# Reading a minibinder's interface with peptide deformylase

The surface this binder covers on bacterial peptide deformylase combines a glycine-rich loop, an acidic loop, a short stretch of strand and nearby helices. The binder is a helical protein of 82 residues. Every structure here is a prediction, and every verdict on binding is computed from those models rather than measured.

Target sequence: MIRKIITHPNPILRKVAKPALEVDDEIRTLLADMVETMYADGGVGLAAPQVAVSLRVIVIDIDSEASEKKYGVLKIVNPEIIDREGQIEWEEGCLSVPDFRIKMKRSARVTLRYLDENGIRKTLDCKELLSIAVQHEIDHLDGKLIIDCASGLKQDMYLKKIEKKKKEGISF

Starting binder, the initial lead: SPEEVRERILAVLEEMLKETRSMSAYRLILHGDRRFRESRSREEYREIGRRLLERMERGFGDVEVYQKYREKLEALFEELEQ

Backbone model:
Amino acid sequence: MIRKIITHPNPILRKVAKPALEVDDEIRTLLADMVETMYADGGVGLAAPQVAVSLRVIVIDIDSEASEKKYGVLKIVNPEIIDREGQIEWEEGCLSVPDFRIKMKRSARVTLRYLDENGIRKTLDCKELLSIAVQHEIDHLDGKLIIDCASGLKQDMYLKKIEKKKKEGISF
Amino acid sequence: SPEEVRERILAVLEEMLKETRSMSAYRLILHGDRRFRESRSREEYREIGRRLLERMERGFGDVEVYQKYREKLEALFEELEQ
Repeated sequence: MIRKIITHPNPILRKVAKPALEVDDEIRTLLADMVETMYADGGVGLAAPQVAVSLRVIVIDIDSEASEKKYGVLKIVNPEIIDREGQIEWEEGCLSVPDFRIKMKRSARVTLRYLDENGIRKTLDCKELLSIAVQHEIDHLDGKLIIDCASGLKQDMYLKKIEKKKKEGISF
Repeated sequence: SPEEVRERILAVLEEMLKETRSMSAYRLILHGDRRFRESRSREEYREIGRRLLERMERGFGDVEVYQKYREKLEALFEELEQ
């Protein structure tokens, strides 16, 4: 089922998400819905708070047909970064902050520990784009948005721009 | 053939994915790539291509990558129109 994407400044996005107590059928249904929602909205990642669920659940699919290494659809429960290395800078955008882009510095490599959709513990070495995507989605679980890296003035200007568009009936 | 043009478009999109350093651009290109691979008719290819070019013109996050490939993509989409 496709779920609604929650957008800034909705306060749900600012909650620190809680761990899933177990990976049950409810979590598997959430994962499946998030994957479907991610593809429908043209995303490469999605975190559960973005669909109004305050749980530590993310999905990622960065694979293209020509990718040398393929990860498949990553369904990730209770993620934890256990190691970080290096620095990389890319421009990032977010489905929950429409029409906003910012250059972000991230760890170039992270080691991710998580539970898969069957509750099995996994460790994944994430480099480059995958490292960026993992860090981006985990930020959502901690109530962080990429717009937080902009000045307070820029944040206020963005909110005024969004409010003006809502009054004019324009939505993303 | 339309299928051959489609495959050439996909090859250009894959080159753009390798070159970009913008996650928002990566997302846009990848979404287009996935839609092309799912499409089954010339009319679907045309619609996907038109929307992709329009979105790139309006807000592509990697101007240098777009400028590098724009003319090639436009030429390939014109072949689809014919």

All mutations are in the binder, and each mutant is built from and compared with the current lead.

## p.Leu17Ile, p.Tyr26Arg and p.Leu30Ile

What follows from this trio in helices 1 and 2? The calculation strongly disfavors it. In the lead, Leu17 grazes target Ser64, Tyr26 touches target Leu129 and hydrogen-bonds to the Ile62 backbone, and Leu30 rests on target residues 62–64. The mutant has no reliable pose, so blame cannot be assigned.

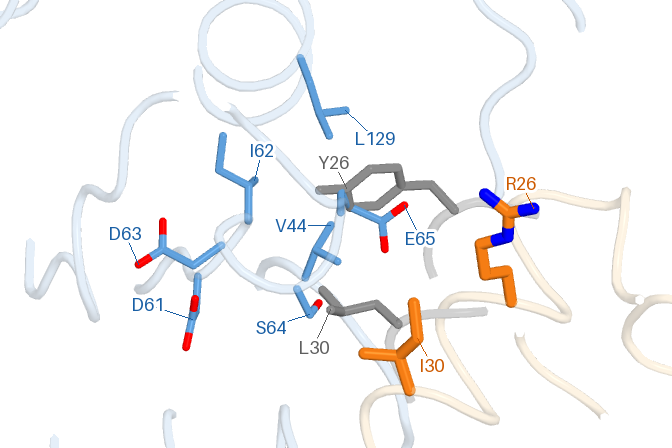
Close-up of p.Leu30Ile and p.Tyr26Arg near target Ile62, Ser64 and Leu129, with old side chains gray, new ones orange and target residues blue. Throughout, dashed lines are the polar contacts of just the one model drawn; a bond that most other predictions lack is treated as absent in the text.

## p.Glu14Leu, p.Leu17Val and p.Arg34His

How does this set in the same helices fare? It gives a poorer predicted binder, and the pose shifts. Leu14 still touches target Ala66 but cannot keep glutamate's hydrogen bond to Ser64, while Val17 meets target Trp90. His34 loses arginine's hold on target Tyr39, Asp61 and Asp63. Either polar loss could contribute.

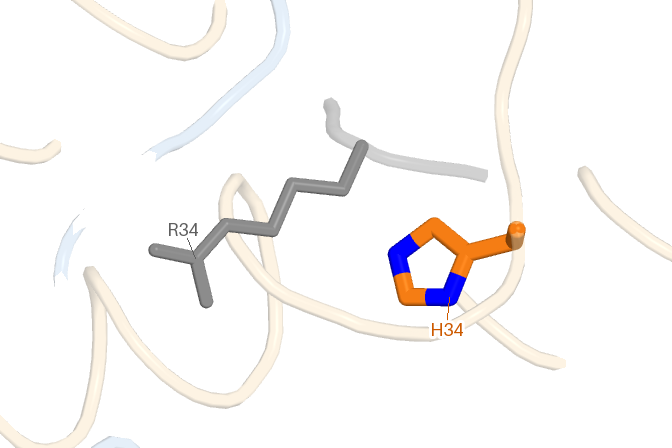
Position 34 in p.Arg34His, with the old binder overlaid on the new pose.

## p.Arg34Phe

Can an aromatic ring replace this helix 2 arginine? The swap is predicted to diminish binding sharply. Arg34 packs against target Tyr39, forms a salt bridge with Asp61 and hydrogen-bonds to the backbones of Asp61 and Asp63. Phenylalanine makes no lasting contact, suggesting that the acidic loop calls for a long, positive hydrogen-bond donor.

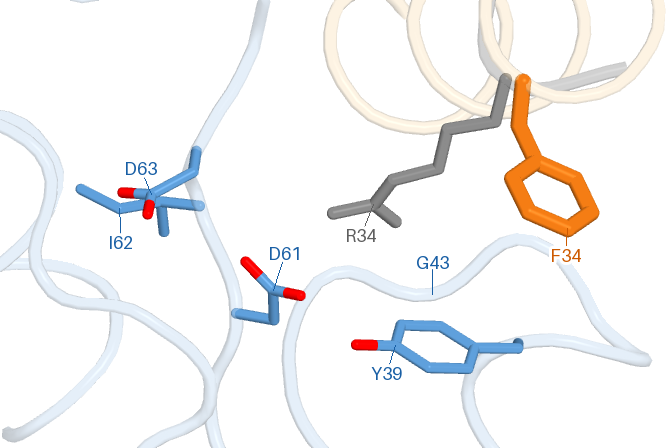
The p.Arg34Phe site beside target Tyr39, Asp61 and Asp63.

## p.Tyr26Met

What happens with flexible methionine at this helix 2 position? The mutant is a much poorer predicted binder. Met26 touches target Leu129 and Trp90 but lacks the hydrogen bond to the Ile62 backbone. Nearby, binder Leu30 leaves target Ile62 and binder Arg34 loses its bond to Asp63, so tyrosine may help seat its whole helix.

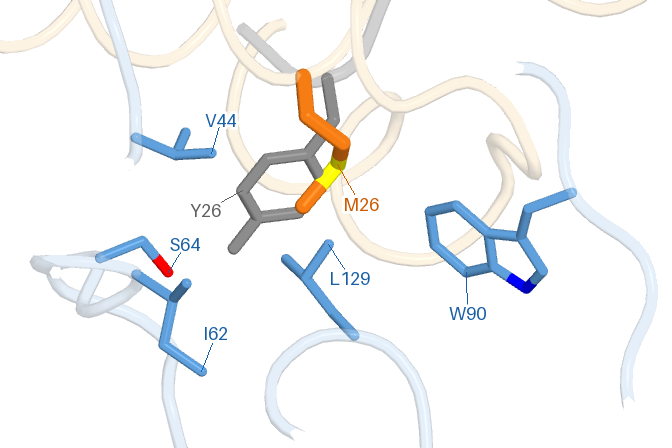
The p.Tyr26Met site among target Ile62, Trp90 and Leu129.

## p.Tyr26Phe

And if only the hydroxyl goes? The calculation disfavors this too, though less severely. Phe26 packs against target Val44 and Leu129 but cannot hydrogen-bond to Ile62. Read alongside methionine, this suggests that both ring and hydroxyl contribute.

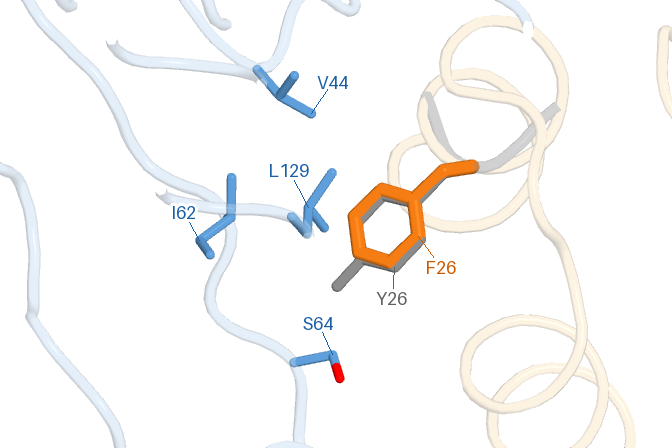
The p.Tyr26Phe site among target Val44, Ile62 and Leu129.

## p.Ser24Ala

What does removing a hydroxyl near the start of helix 2 do? It is predicted to boost binding, and this mutant becomes the current lead. Ala24 gives up serine's hydrogen bond to target Glu91 but stays against Arg101, while binder Met23 gains target Val44 and Ala133. Alanine suits helices and may let its neighbor settle more snugly.

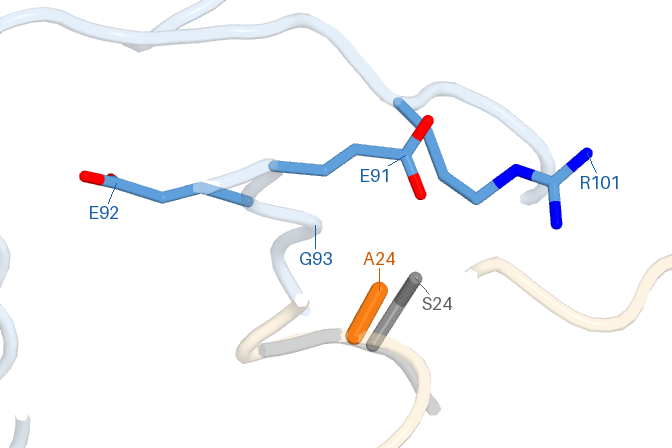
The p.Ser24Ala site near target Glu91 and Arg101.

## p.Glu14Asp, p.Arg34Glu and p.Arg37Phe

How do these mutations in helices 1 and 2 compare? Together they make a far poorer predicted binder, with no dependable pose. In the lead, Glu14 hydrogen-bonds to target Ser64 and Ala66, Arg34 pairs with target Asp61, and Arg37 lies against target Glu65. Removing both arginines and adding an acid beside an acidic loop plausibly causes repulsion.

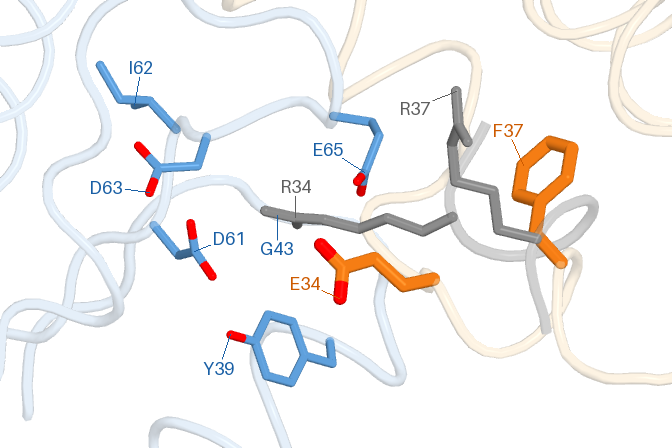
An overlay of p.Arg34Glu and p.Arg37Phe on the lead's pose, near target Asp61, Asp63 and Glu65.

## p.Lys18Tyr, p.Arg27Lys and p.Gly59Arg

What comes of one mutation in each of helices 1, 2 and 3? The set is heavily disfavored by the calculation. Position 18 trades a glancing touch on target Ala66 for Trp90, and Lys27 keeps target Gly43 but loses Gly42. Where Gly59 made a backbone hydrogen bond to target Arg101, arginine brings like charges together, a plausible but unisolated cause.

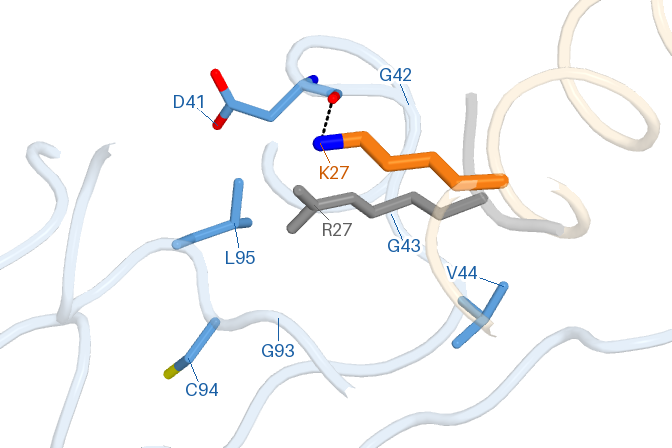
The p.Arg27Lys site beside target Gly42, Gly43 and Val44.

## p.Ala24Lys, p.Arg27Ile and p.Arg37Asp

How does helix 2 respond to these three? They are predicted to diminish binding greatly, and no credible pose emerges. The original residues touch target Arg101, the Gly42–Gly43 pair and Glu65, respectively. Lys24 and Asp37 would each face a like charge, though neither is tested alone.

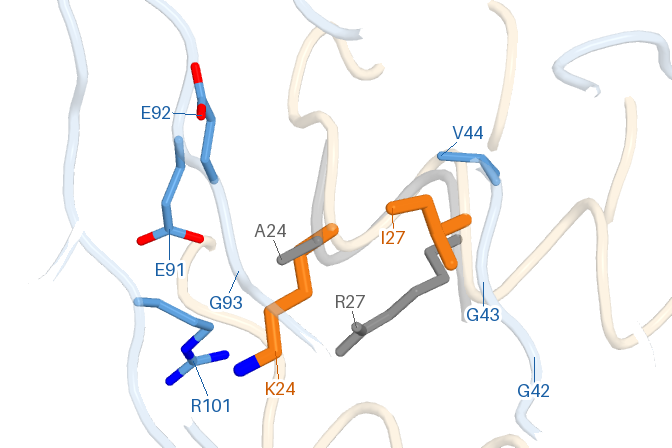
An overlay of p.Arg27Ile and p.Ala24Lys on the lead's pose, near target Gly42, Gly43 and Arg101.

## p.Ala25Phe, p.Arg27Gln and p.Arg58Gly

What about this combination in helices 2 and 3? The calculation favors it, making it the current lead. Arg27 lay on target Gly42 and Gly43, whereas Gln27 lies on Gly43 and Val44. Positions 25 and 58 have no stable target contact before or after. A shorter, neutral side chain may suit the glycine-rich loop, but the credit belongs to the set.

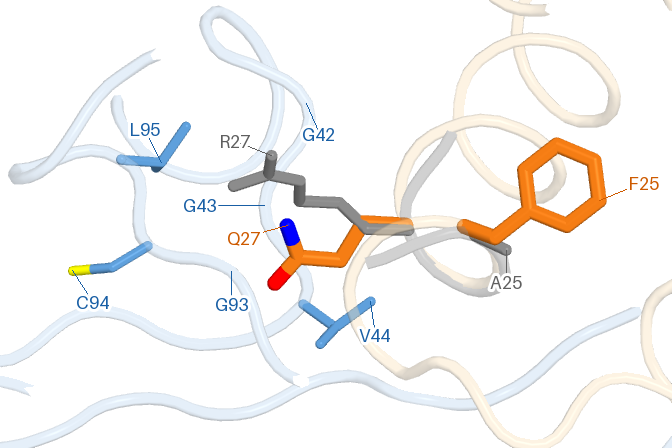
The p.Arg27Gln and p.Ala25Phe sites, with target Gly42, Gly43 and Val44.

## p.Gly59Phe

Does a bulky ring in helix 3 matter? Predicted binding is essentially unchanged, so the current lead stays. Phe59 adds packing against target Asp99 and keeps the hydrogen bond to Arg101, which uses the binder's backbone and needs no particular side chain.

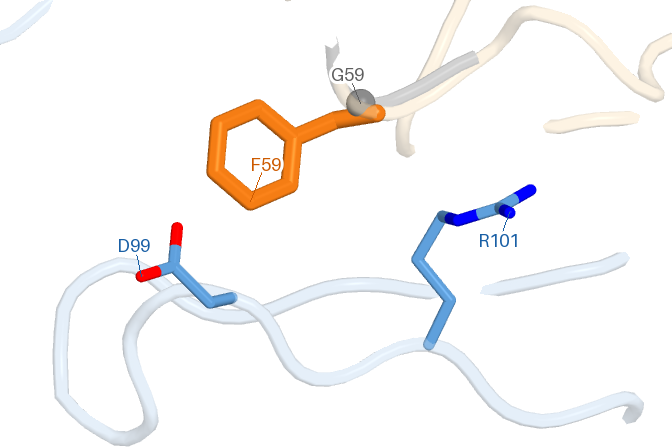
The p.Gly59Phe site beside target Asp99 and Arg101.

## p.Thr20Ile, p.Ile29Val and p.Glu38Ala

What is the effect of one loop mutation and two in helix 2? The calculation has no real preference, and they are not kept. Position 20 only brushes target Trp90 either way, while 29 and 38 hold no contact. Binder Arg21 and Ser22 lose hydrogen bonds to target Glu91 as Ala24 gains a backbone bond there, perhaps compensating.

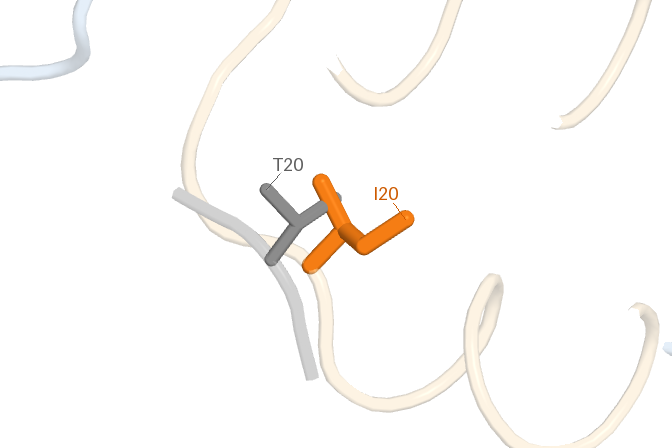
Close-up of p.Thr20Ile.

## p.Glu64Pro

How does proline fare in helix 4? The mutant is an about equal predicted binder and is set aside. Proline can disrupt helices, but neither residue engages the target from here.

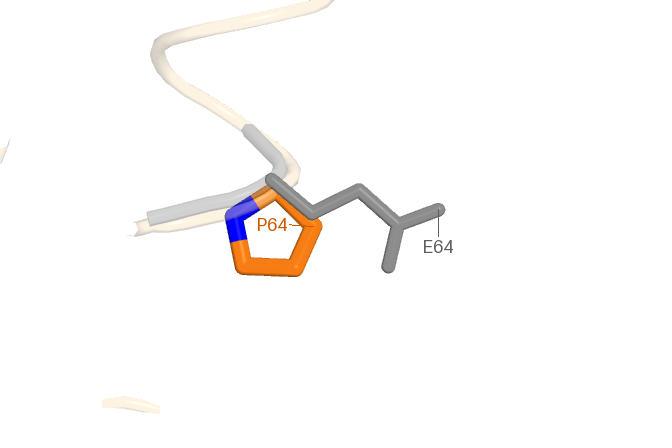
Close-up of p.Glu64Pro.

## p.Arg51Glu

Does turning a helix 3 charge negative register? Predicted binding hardly moves, and the lead stands. Neither arginine nor glutamate has a steady partner on the target.

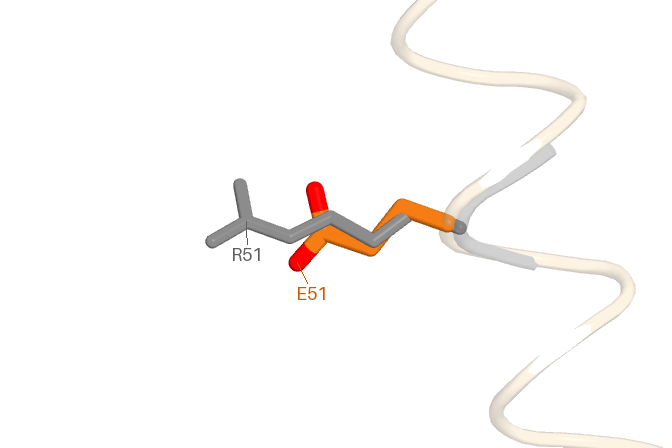
Close-up of p.Arg51Glu.

## p.Glu54Arg

And the opposite reversal on that helix? The calculation is again indifferent, so Glu54 remains. This position also lacks lasting contacts, suggesting that charge matters mainly where it faces the target.

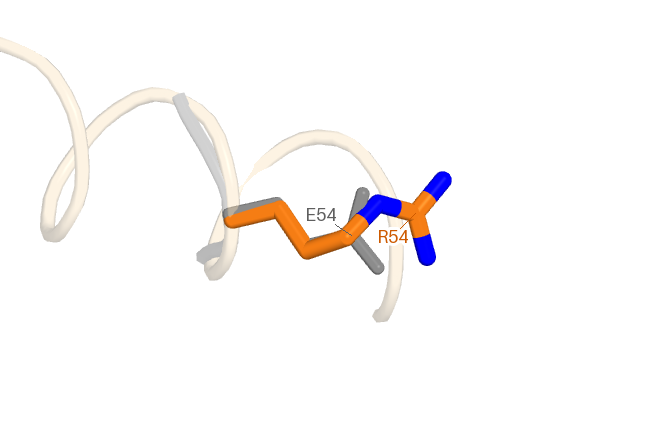
Close-up of p.Glu54Arg.

## p.Gly59Phe, p.Glu64Pro and p.Lys72Gln

What if two earlier mutations join another in helix 4? The result is a far poorer predicted binder. Phe59 keeps the backbone bond to target Arg101 and packs against it, while positions 64 and 72 still make no steady contact. Elsewhere, binder Glu14 loses target Ala66 and binder Met23 loses Val44. Contacts at the mutated sites do not explain the drop, which could reflect p.Lys72Gln or the combination.

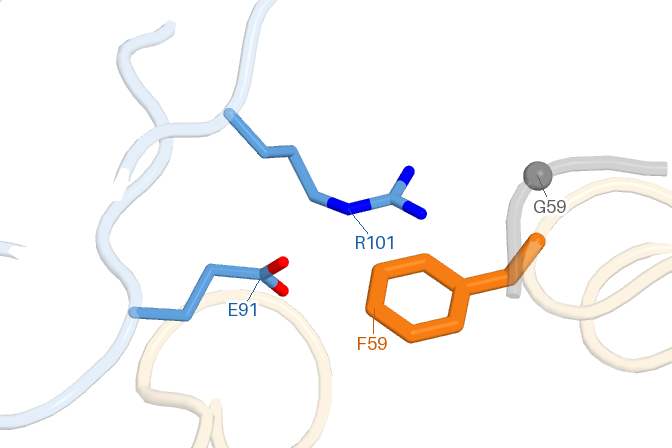
The p.Gly59Phe site with target Glu91 and Arg101.

## p.Ser22His, p.Met23Phe and p.Tyr26Glu

How does the junction of loop and helix 2 take these mutations? The calculation strongly disfavors them and finds no trustworthy pose. In the lead, Ser22 hydrogen-bonds to target Glu91, Met23 nestles among target Val44, Leu129, Ile132, Ala133 and His136, and Tyr26 packs alongside. A rigid ring might crowd that pocket, and glutamate would put charge against nonpolar residues.

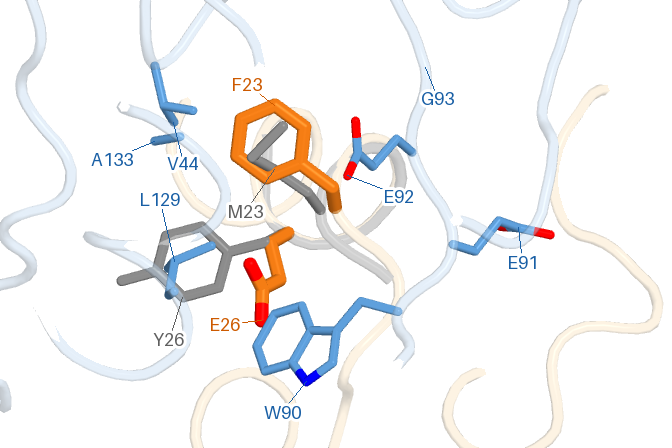
An overlay of p.Met23Phe and p.Tyr26Glu on the lead's pose, near target Val44, Leu129 and Ala133.

## p.Ser22Ala, p.Ala24Lys and p.His31Leu

What does this set in the loop and helix 2 do? It is predicted to diminish binding markedly, leaving the pose uncertain. Ala22 cannot make serine's side-chain bond to target Glu91, Leu31 replaces a histidine resting on target Gly42, and Lys24 would again face target Arg101. Both Lys24 mutants fare badly, but both carry other mutations.

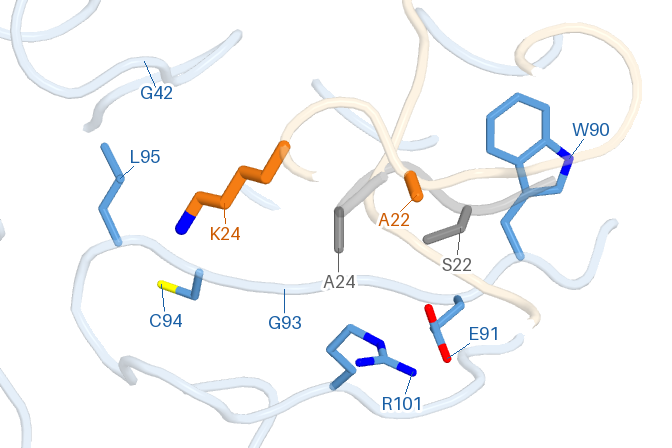
An overlay of p.Ala24Lys and p.Ser22Ala on the lead's pose, near target Glu91 and Arg101.

## What this target wants from a binder

The best design carries p.Ser24Ala, p.Ala25Phe, p.Arg27Gln and p.Arg58Gly. It is a far better predicted binder than the start, with a confidently modelled interface.

Final sequence: SPEEVRERILAVLEEMLKETRSMAFYQLILHGDRRFRESRSREEYREIGRRLLERMEGGFGDVEVYQKYREKLEALFEELEQ

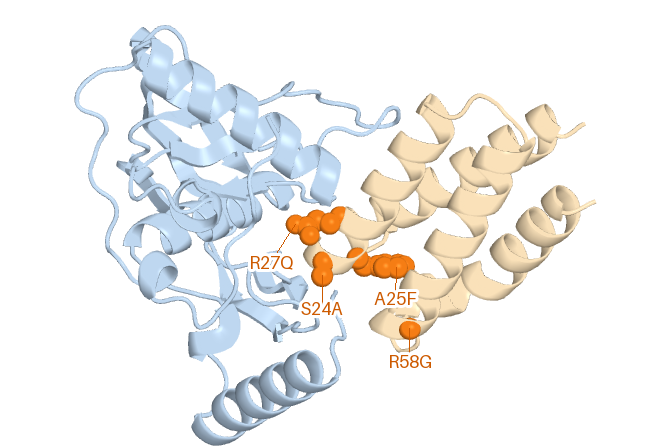
The final complex, with target pale blue, binder pale orange and side chains that differ from the start as orange spheres.

The predictions favor an interface built around helix 2. Single mutations support tyrosine at 26, with its ring on target Val44 and Leu129 and its hydroxyl bonded to Ile62; arginine at 34, paired with target Asp61; and small alanine at 24, beside target Arg101.

With less direct evidence, they favor flexible, nonpolar Met23 in the pocket, Gln27 on the glycine-rich loop, and Leu30, Glu14 and Arg37 along the acidic loop. Binder Arg21 and Met23 form backbone bonds with target Glu91, while binder Gly59, Phe60 and Asp62 meet target Arg101.

The models argue against trimming Tyr26 or removing Arg34's charge and, more tentatively, against positive side chains near target Arg101 or acids at binder positions 34 and 37. Mutations outside the interface often change little alone, but their combinations need checking afresh.